# Reading the interface between a nanobody and ManO

The target, ManO, a regulator of the mannose operon from Bacilli: MRTILATNNSEIFYETKGTAYLGVVENGKIILGDAGFEFEYKNPRRGQNIFFTWSSIKSAEVDVSISGKLGQQFSLILDTQAKVRFSSKDSGSILKKVAEYVGKENIVRAPSLLDPFRRAFKK

The starting binder, a 115-residue nanobody: EVQLVESGGGLVQTGDSLRLSCAASGSTSGVLFTAWFRQAPGKQRELVARVFIDGSTNYADFAKVRFTISRDTAKQTVYLQMSSLRPEDTAVYYCAVWALAGWYWGQGTQVTVSS

The site on ManO spans strands and their adjoining loops, around Y21 to E26, Y41, G47 to F52 and L78 to R85, with R45 and R46 contributed by a helix. The nanobody approaches it with its binding loops, CDR1, CDR2 and CDR3. Residues are numbered sequentially along each chain, without an antibody numbering scheme.

All structures and effects on binding described here come from computation, not experiment. Each trial makes a replacement in the parent sequence, meaning the best design up to that point, and is compared with it.

## CDR1 and CDR2 across the site

Trial 1 makes I53M, and the predicted interaction with the target suffers badly. In the parent sequence, this CDR2 isoleucine rests against the target's L78. The methionine variant has no reliable modelled pose, so its contacts cannot be read. Both side chains are hydrophobic, which suggests that the compact, branched shape of isoleucine matters here.

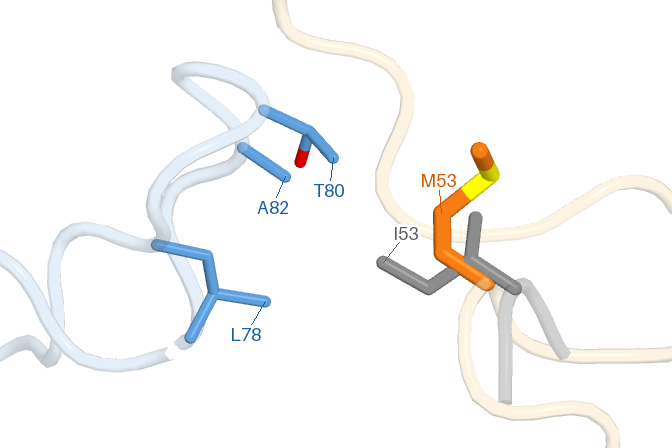
I53M beside the target's L78, T80 and A82, with the old side chain gray, the new one orange and target residues blue. The close-ups each come from a single predicted structure, whose polar contacts are dashed; the discussion ignores those that don't recur across predictions.

With T28I in trial 2, binding is expected to fall far below that of the parent sequence. The binder's T28, in CDR1, makes no consistent contact with ManO, and the isoleucine variant cannot be placed with confidence. Direct contacts do not explain this loss, although an effect on the loop's shape is possible.

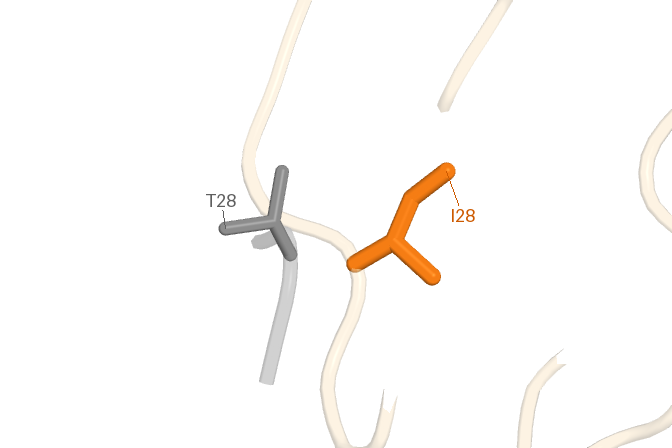
T28I overlaid on the parent's pose, with no target residue near enough to draw.

Trial 3 is I53E, and the prediction, in short, is much worse. Glutamate puts a charge where isoleucine meets the target's L78, and no dependable pose emerges. A carboxylate is a poor partner for leucine, but since uncharged methionine also loses, the position probably needs the right shape as well as hydrophobicity.

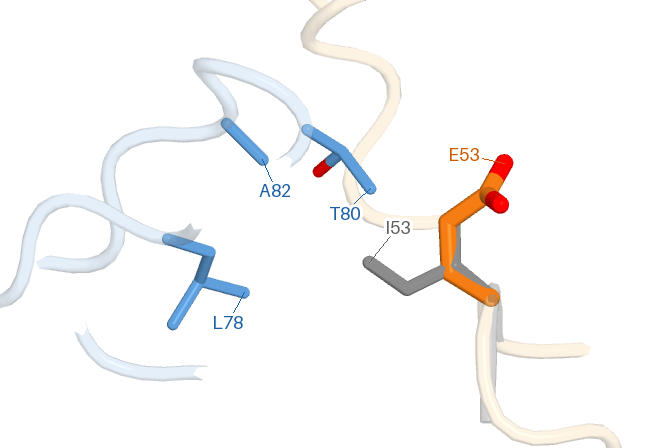
I53E overlaid on the parent's pose, near the target's L78, T80 and A82.

Judged against the parent sequence, S56W in trial 4 has a looser predicted hold on the target. The CDR2 serine only grazes the target's Q48 and N49, and with tryptophan the binder's placement becomes uncertain. A light contact need not mean spare room, and this polar loop may not accommodate a large ring.

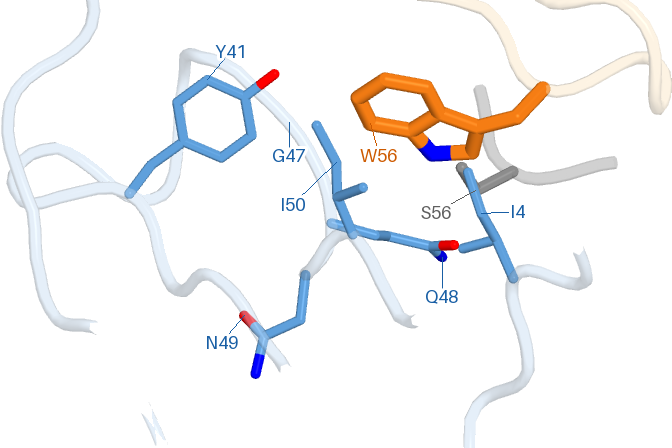
S56W with the target's G47, Q48, N49 and I50 among the surrounding residues.

I read R50A, in trial 5, as a large predicted loss for binding. The binder's R50, in CDR2, forms a salt bridge with the target's E26 and hydrogen bonds to its Y41 and L22 backbone, despite lying near the positive R46. Alanine can supply none of these, and the variant has no convincing pose. Arginine's long reach and hydrogen-bond donors appear to outweigh the nearby like charge.

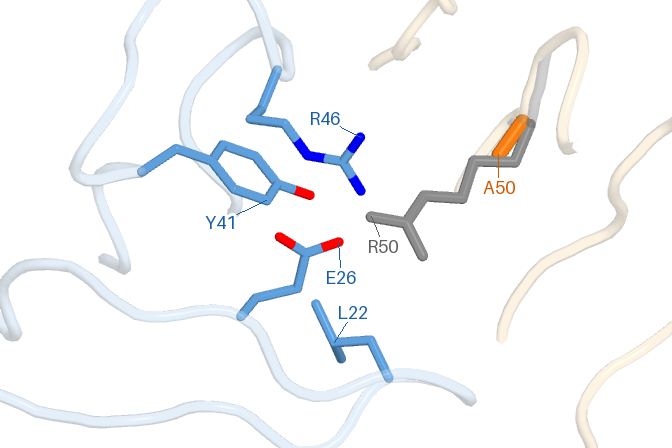
R50A overlaid on the parent's pose, facing the target's L22, E26, Y41 and R46.

For G30D in trial 6, the computed result is a steep loss relative to the parent sequence. This CDR1 glycine makes a backbone-to-backbone hydrogen bond with the target's T80, while the aspartate variant finds no settled position. Aspartate retains the backbone groups for that bond, so the likelier trouble is crowding by its charged side chain, or a loop conformation that needs glycine.

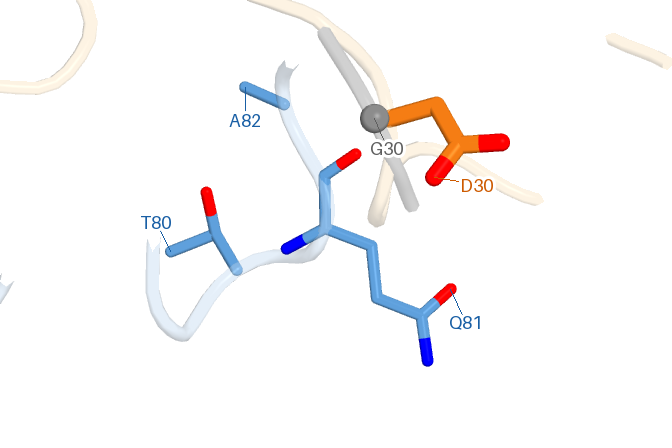
G30D overlaid on the parent's pose, next to the target's T80, Q81 and A82.

## CDR2 and the surface around the target's R46 and I50

Trial 7 makes N58W, and the modelled interaction suffers. The CDR2 asparagine hydrogen bonds to the backbone of the target's R46 and lies against R46 and G47. With tryptophan there is no trustworthy pose. The binder runs close to the target's main chain here, so the ring is plausibly too bulky.

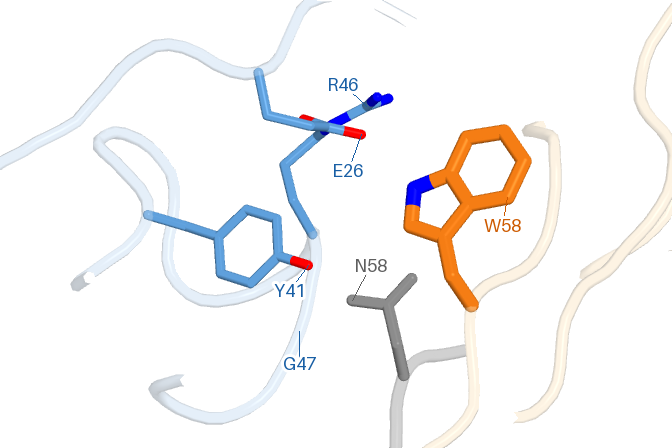
N58W among the target's E26, Y41, R46 and G47.

With N58D in trial 8, binding is expected to drop sharply from that of the parent sequence. Aspartate is about the size of asparagine but cannot donate a hydrogen bond, and the variant's pose is unresolved. The target's positive R46 might seem an inviting partner, yet the existing bond is to its backbone, where a carboxylate could face an unfriendly carbonyl oxygen.

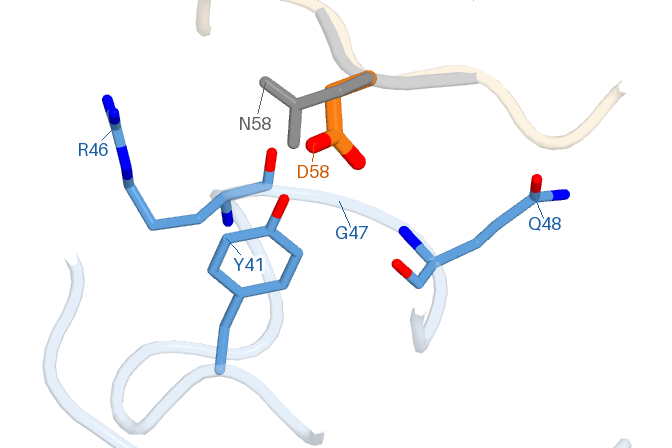
N58D overlaid on the parent's pose, beside the target's Y41, R46, G47 and Q48.

Trial 9 is F52M, and the forecast is far worse. The binder's F52, in CDR2, sits against the target's L22 and I50, whereas the methionine variant cannot be positioned reliably. A broad, rigid ring probably covers these hydrophobic side chains in a way that a narrow, flexible chain cannot.

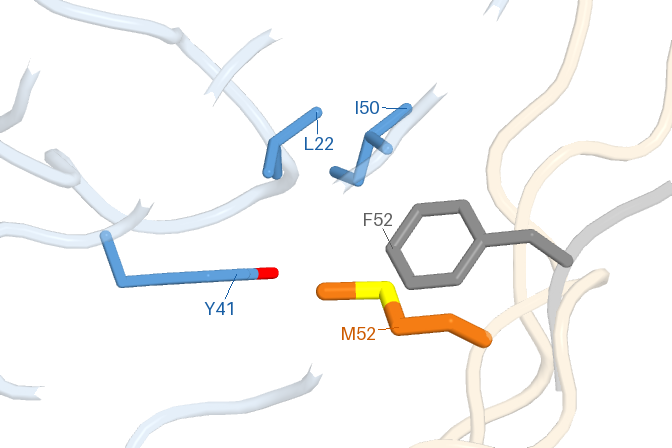
The binder's F52M replacement near the target's L22, Y41 and I50.

Against the parent sequence, R50D in trial 10 has a looser predicted grip. It trades the arginine that bonds to the target's L22, E26 and Y41 for a short acid likely to repel E26, and no clear pose results. As with alanine, losing arginine's bonds is a plausible cause. The contacts do not explain why aspartate costs less than alanine.

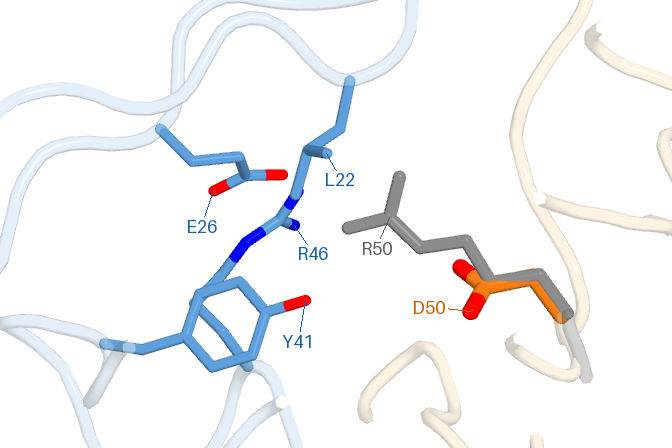
R50D overlaid on the parent's pose, with the target's L22, E26, Y41 and R46.

I read D54E, in trial 11, as a predicted gain for binding. The CDR2 aspartate hydrogen bonds to the backbone of the target's F51. Glutamate keeps that bond and also rests against the target's I50, while the binder's I53 gains contact with the target's T80. The extra methylene seems to add nonpolar contact without sacrificing the polar one. D54E joins the parent sequence.

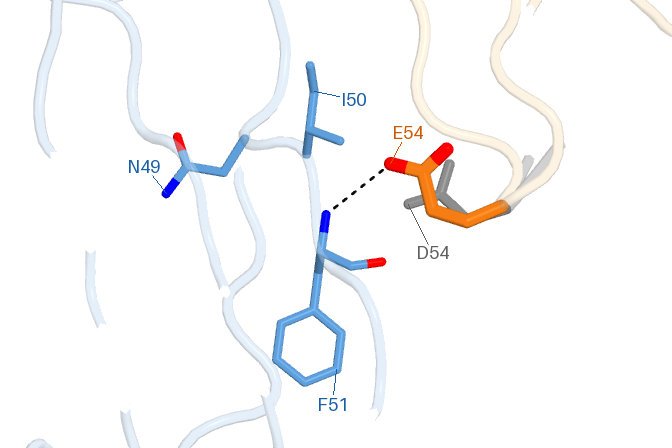
D54E alongside the target's N49, I50 and F51.

## CDR3 at the target's G23, and CDR2's polar contacts

For W98G in trial 12, the computed result is a heavy loss relative to the parent sequence. The binder's W98, in CDR3, lies over the target's G23, and without its ring the complex has no reliable arrangement. Because G23 has no side chain, it leaves backbone exposed that a flat aromatic group can cover. Removing that cover probably leaves a gap.

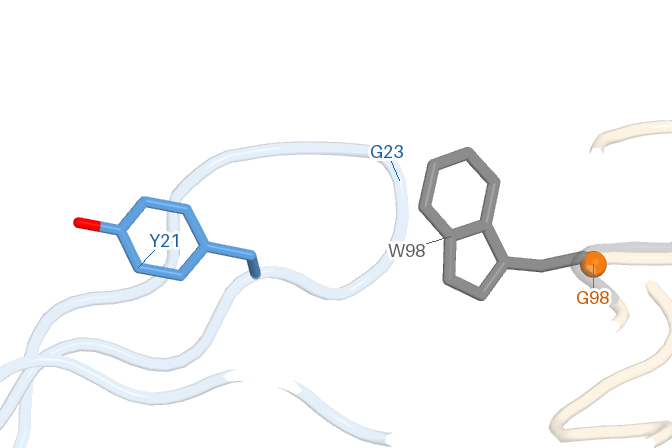
W98G overlaid on the parent's pose, near the target's Y21 and G23.

Trial 13 makes N58S, and the predicted interaction benefits greatly. In the current parent sequence, the binder's N58 hydrogen bonds to the target's Y41 and R46 backbone and presses against R46. Serine gives these up and only brushes Y41, R46 and G47, but the neighboring binder residue Y59 gains a backbone-to-backbone hydrogen bond with R46. The smaller side chain apparently lets the main chains meet, a reminder that a residue can help by making room. N58S is carried forward with D54E.

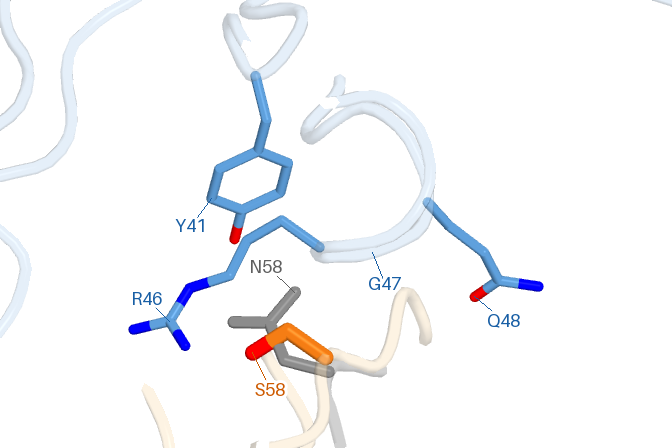
N58S beside the target's Y41, R46, G47 and Q48.

With S58T in trial 14, binding is expected to decrease greatly from the new parent sequence. Threonine presses on the target's R46, which serine only skims, and the backbone bond from the binder's Y59 to R46 disappears. A new contact between the binder's E54 and the target's F52 does not compensate. The added methyl group seems enough to hold the main chains apart, consistent with serine being the smallest and best-placed of the residues tried here.

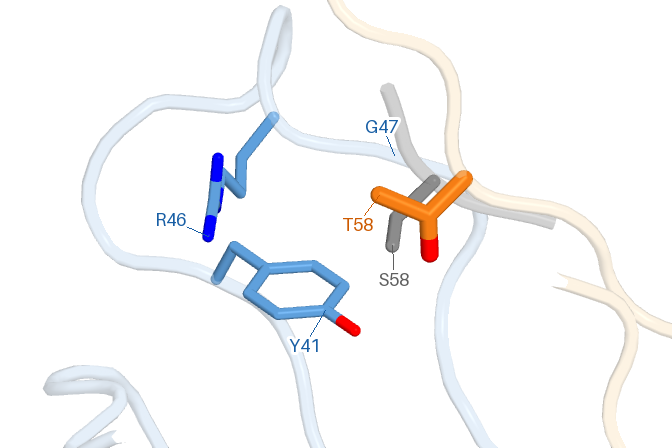
S58T with the target's Y41, R46 and G47.

Trial 15 is W98S, and the prediction is much worse. Serine puts a small hydroxyl-bearing side chain where the CDR3 tryptophan covers the target's G23, and the variant's pose is uncertain. Taken with the glycine result, this points to the missing ring as the problem, more than any flexibility peculiar to glycine.

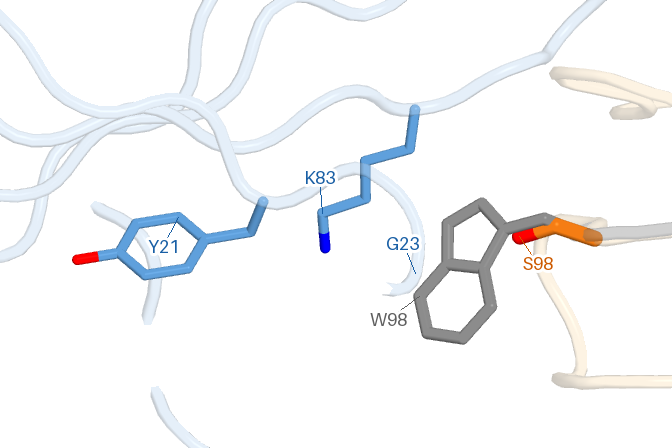
W98S near the target's Y21, G23 and K83.

Judged against the parent sequence, E54N in trial 16 has a far looser modelled hold. Asparagine preserves the hydrogen bond to the backbone of the target's F51 but loses glutamate's contact with I50. Aspartate also lacks that contact, so length looks important. Asparagine removes the negative charge too, and this trial cannot separate the two effects.

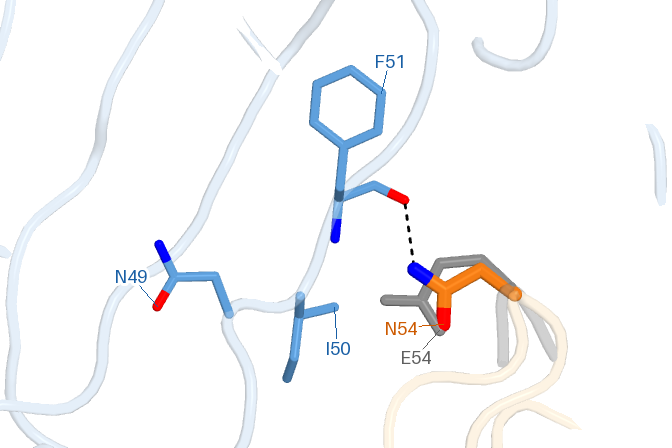
E54N alongside the target's N49, I50 and F51.

## CDR3 near the target's K83, and CDR2 near its E26

I read A101L, in trial 17, as a predicted gain for binding. The CDR3 alanine has no lasting contact with ManO, whereas leucine reaches the target's K83 and R85. Although both end in positive charges, their long hydrocarbon stems offer a surface that likely suits leucine. A101L joins D54E and N58S in the parent sequence.

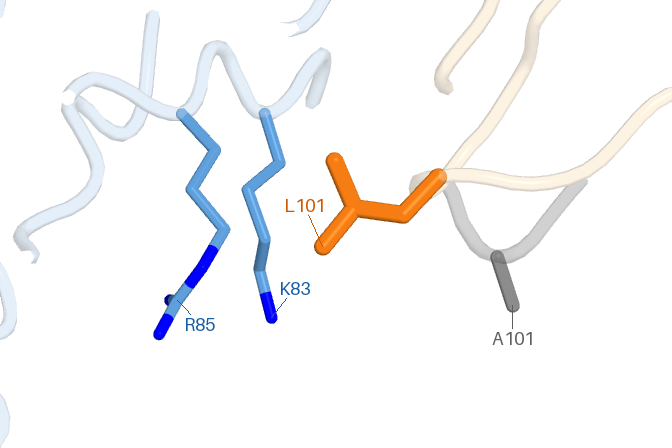
A101L next to the target's K83 and R85.

For R50L in trial 18, the computed result is a large loss relative to the parent sequence. At this stage the binder's R50 still bonds to the target's L22 backbone and pairs with E26, with R46 nearby. Leucine offers bulk without charge or side-chain hydrogen bonds, and the variant has no dependable pose. Alongside alanine and aspartate, it suggests that arginine's polar tip is what this pocket needs.

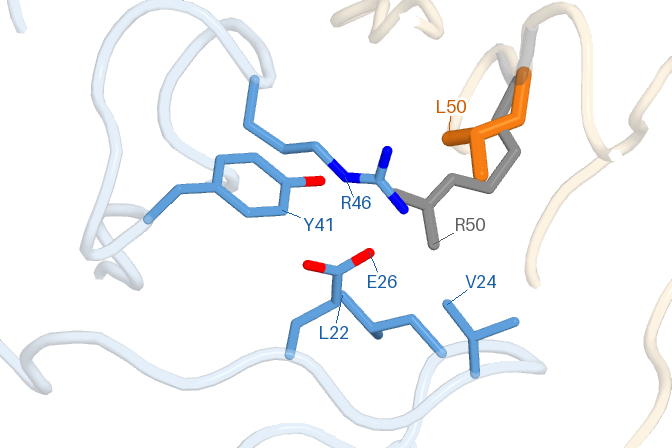
R50L overlaid on the parent's pose, among the target's L22, V24, E26, Y41 and R46.

Trial 19 makes L100S, and the predicted interaction is essentially unaffected. The CDR3 leucine only grazes the target's Q81 and K83, and serine makes no regular contact, so this side chain appears to contribute little. The backbone bond between the binder's G30 and the target's T80 also disappears, without an evident net cost. The parent sequence keeps L100.

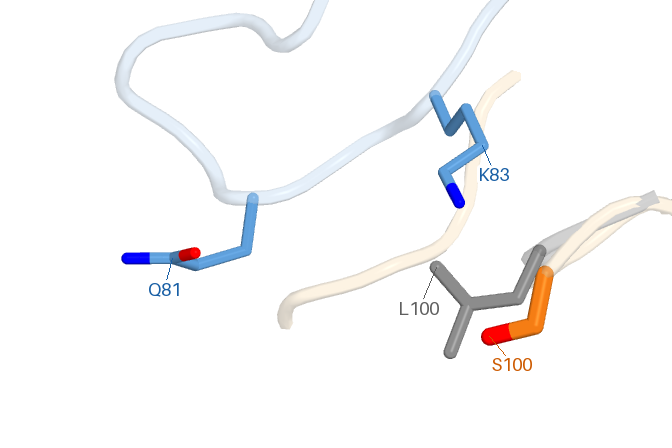
L100S near the target's Q81 and K83.

## The whole interface

The best design overall is D54E+N58S+A101L, which has a confidently modelled interface and is predicted to bind far better than the starting nanobody.

Its sequence: EVQLVESGGGLVQTGDSLRLSCAASGSTSGVLFTAWFRQAPGKQRELVARVFIEGSTSYADFAKVRFTISRDTAKQTVYLQMSSLRPEDTAVYYCAVWALLGWYWGQGTQVTVSS

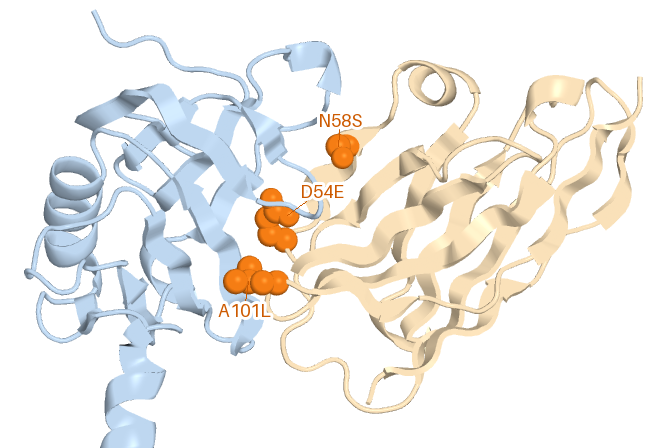
The final complex, with the target pale blue, the binder pale orange and the side chains that differ from the start as orange spheres.

The predictions favor a binder that covers ManO's nonpolar surfaces with well-fitted side chains. That means an aromatic ring at binder position 52 against the target's L22 and I50, tryptophan at 98 over its G23, and leucine at 101 along its K83 and R85. Branched isoleucine is preferred at 53, where it meets the target's T80 in the final model. The binder's L32, F33 and W103 add further packing, and its S29 and T57 hydrogen bond to the target's Q81 and Q48, though none of these binder positions is tested.

Among polar contacts, the predictions favor arginine at binder position 50, pairing with the target's E26 and bonding to its L22 backbone, and glutamate at 54, long enough to lie on the target's I50 while bonding to its F51 backbone. They also favor small residues where the chains come close: glycine at 30, and serine at 56 and 58, the latter apparently making room for the binder's Y59 to bond with the target's R46 backbone.

The changes they disfavor are tryptophan at binder positions 56 or 58, aspartate at 30 or 58, even threonine at 58, methionine at 52 or 53, glutamate at 53, shorter side chains at 50, 54 or 98, and, for reasons the contacts leave open, isoleucine at 28. Position 100 looks more forgiving, accepting leucine or serine about equally.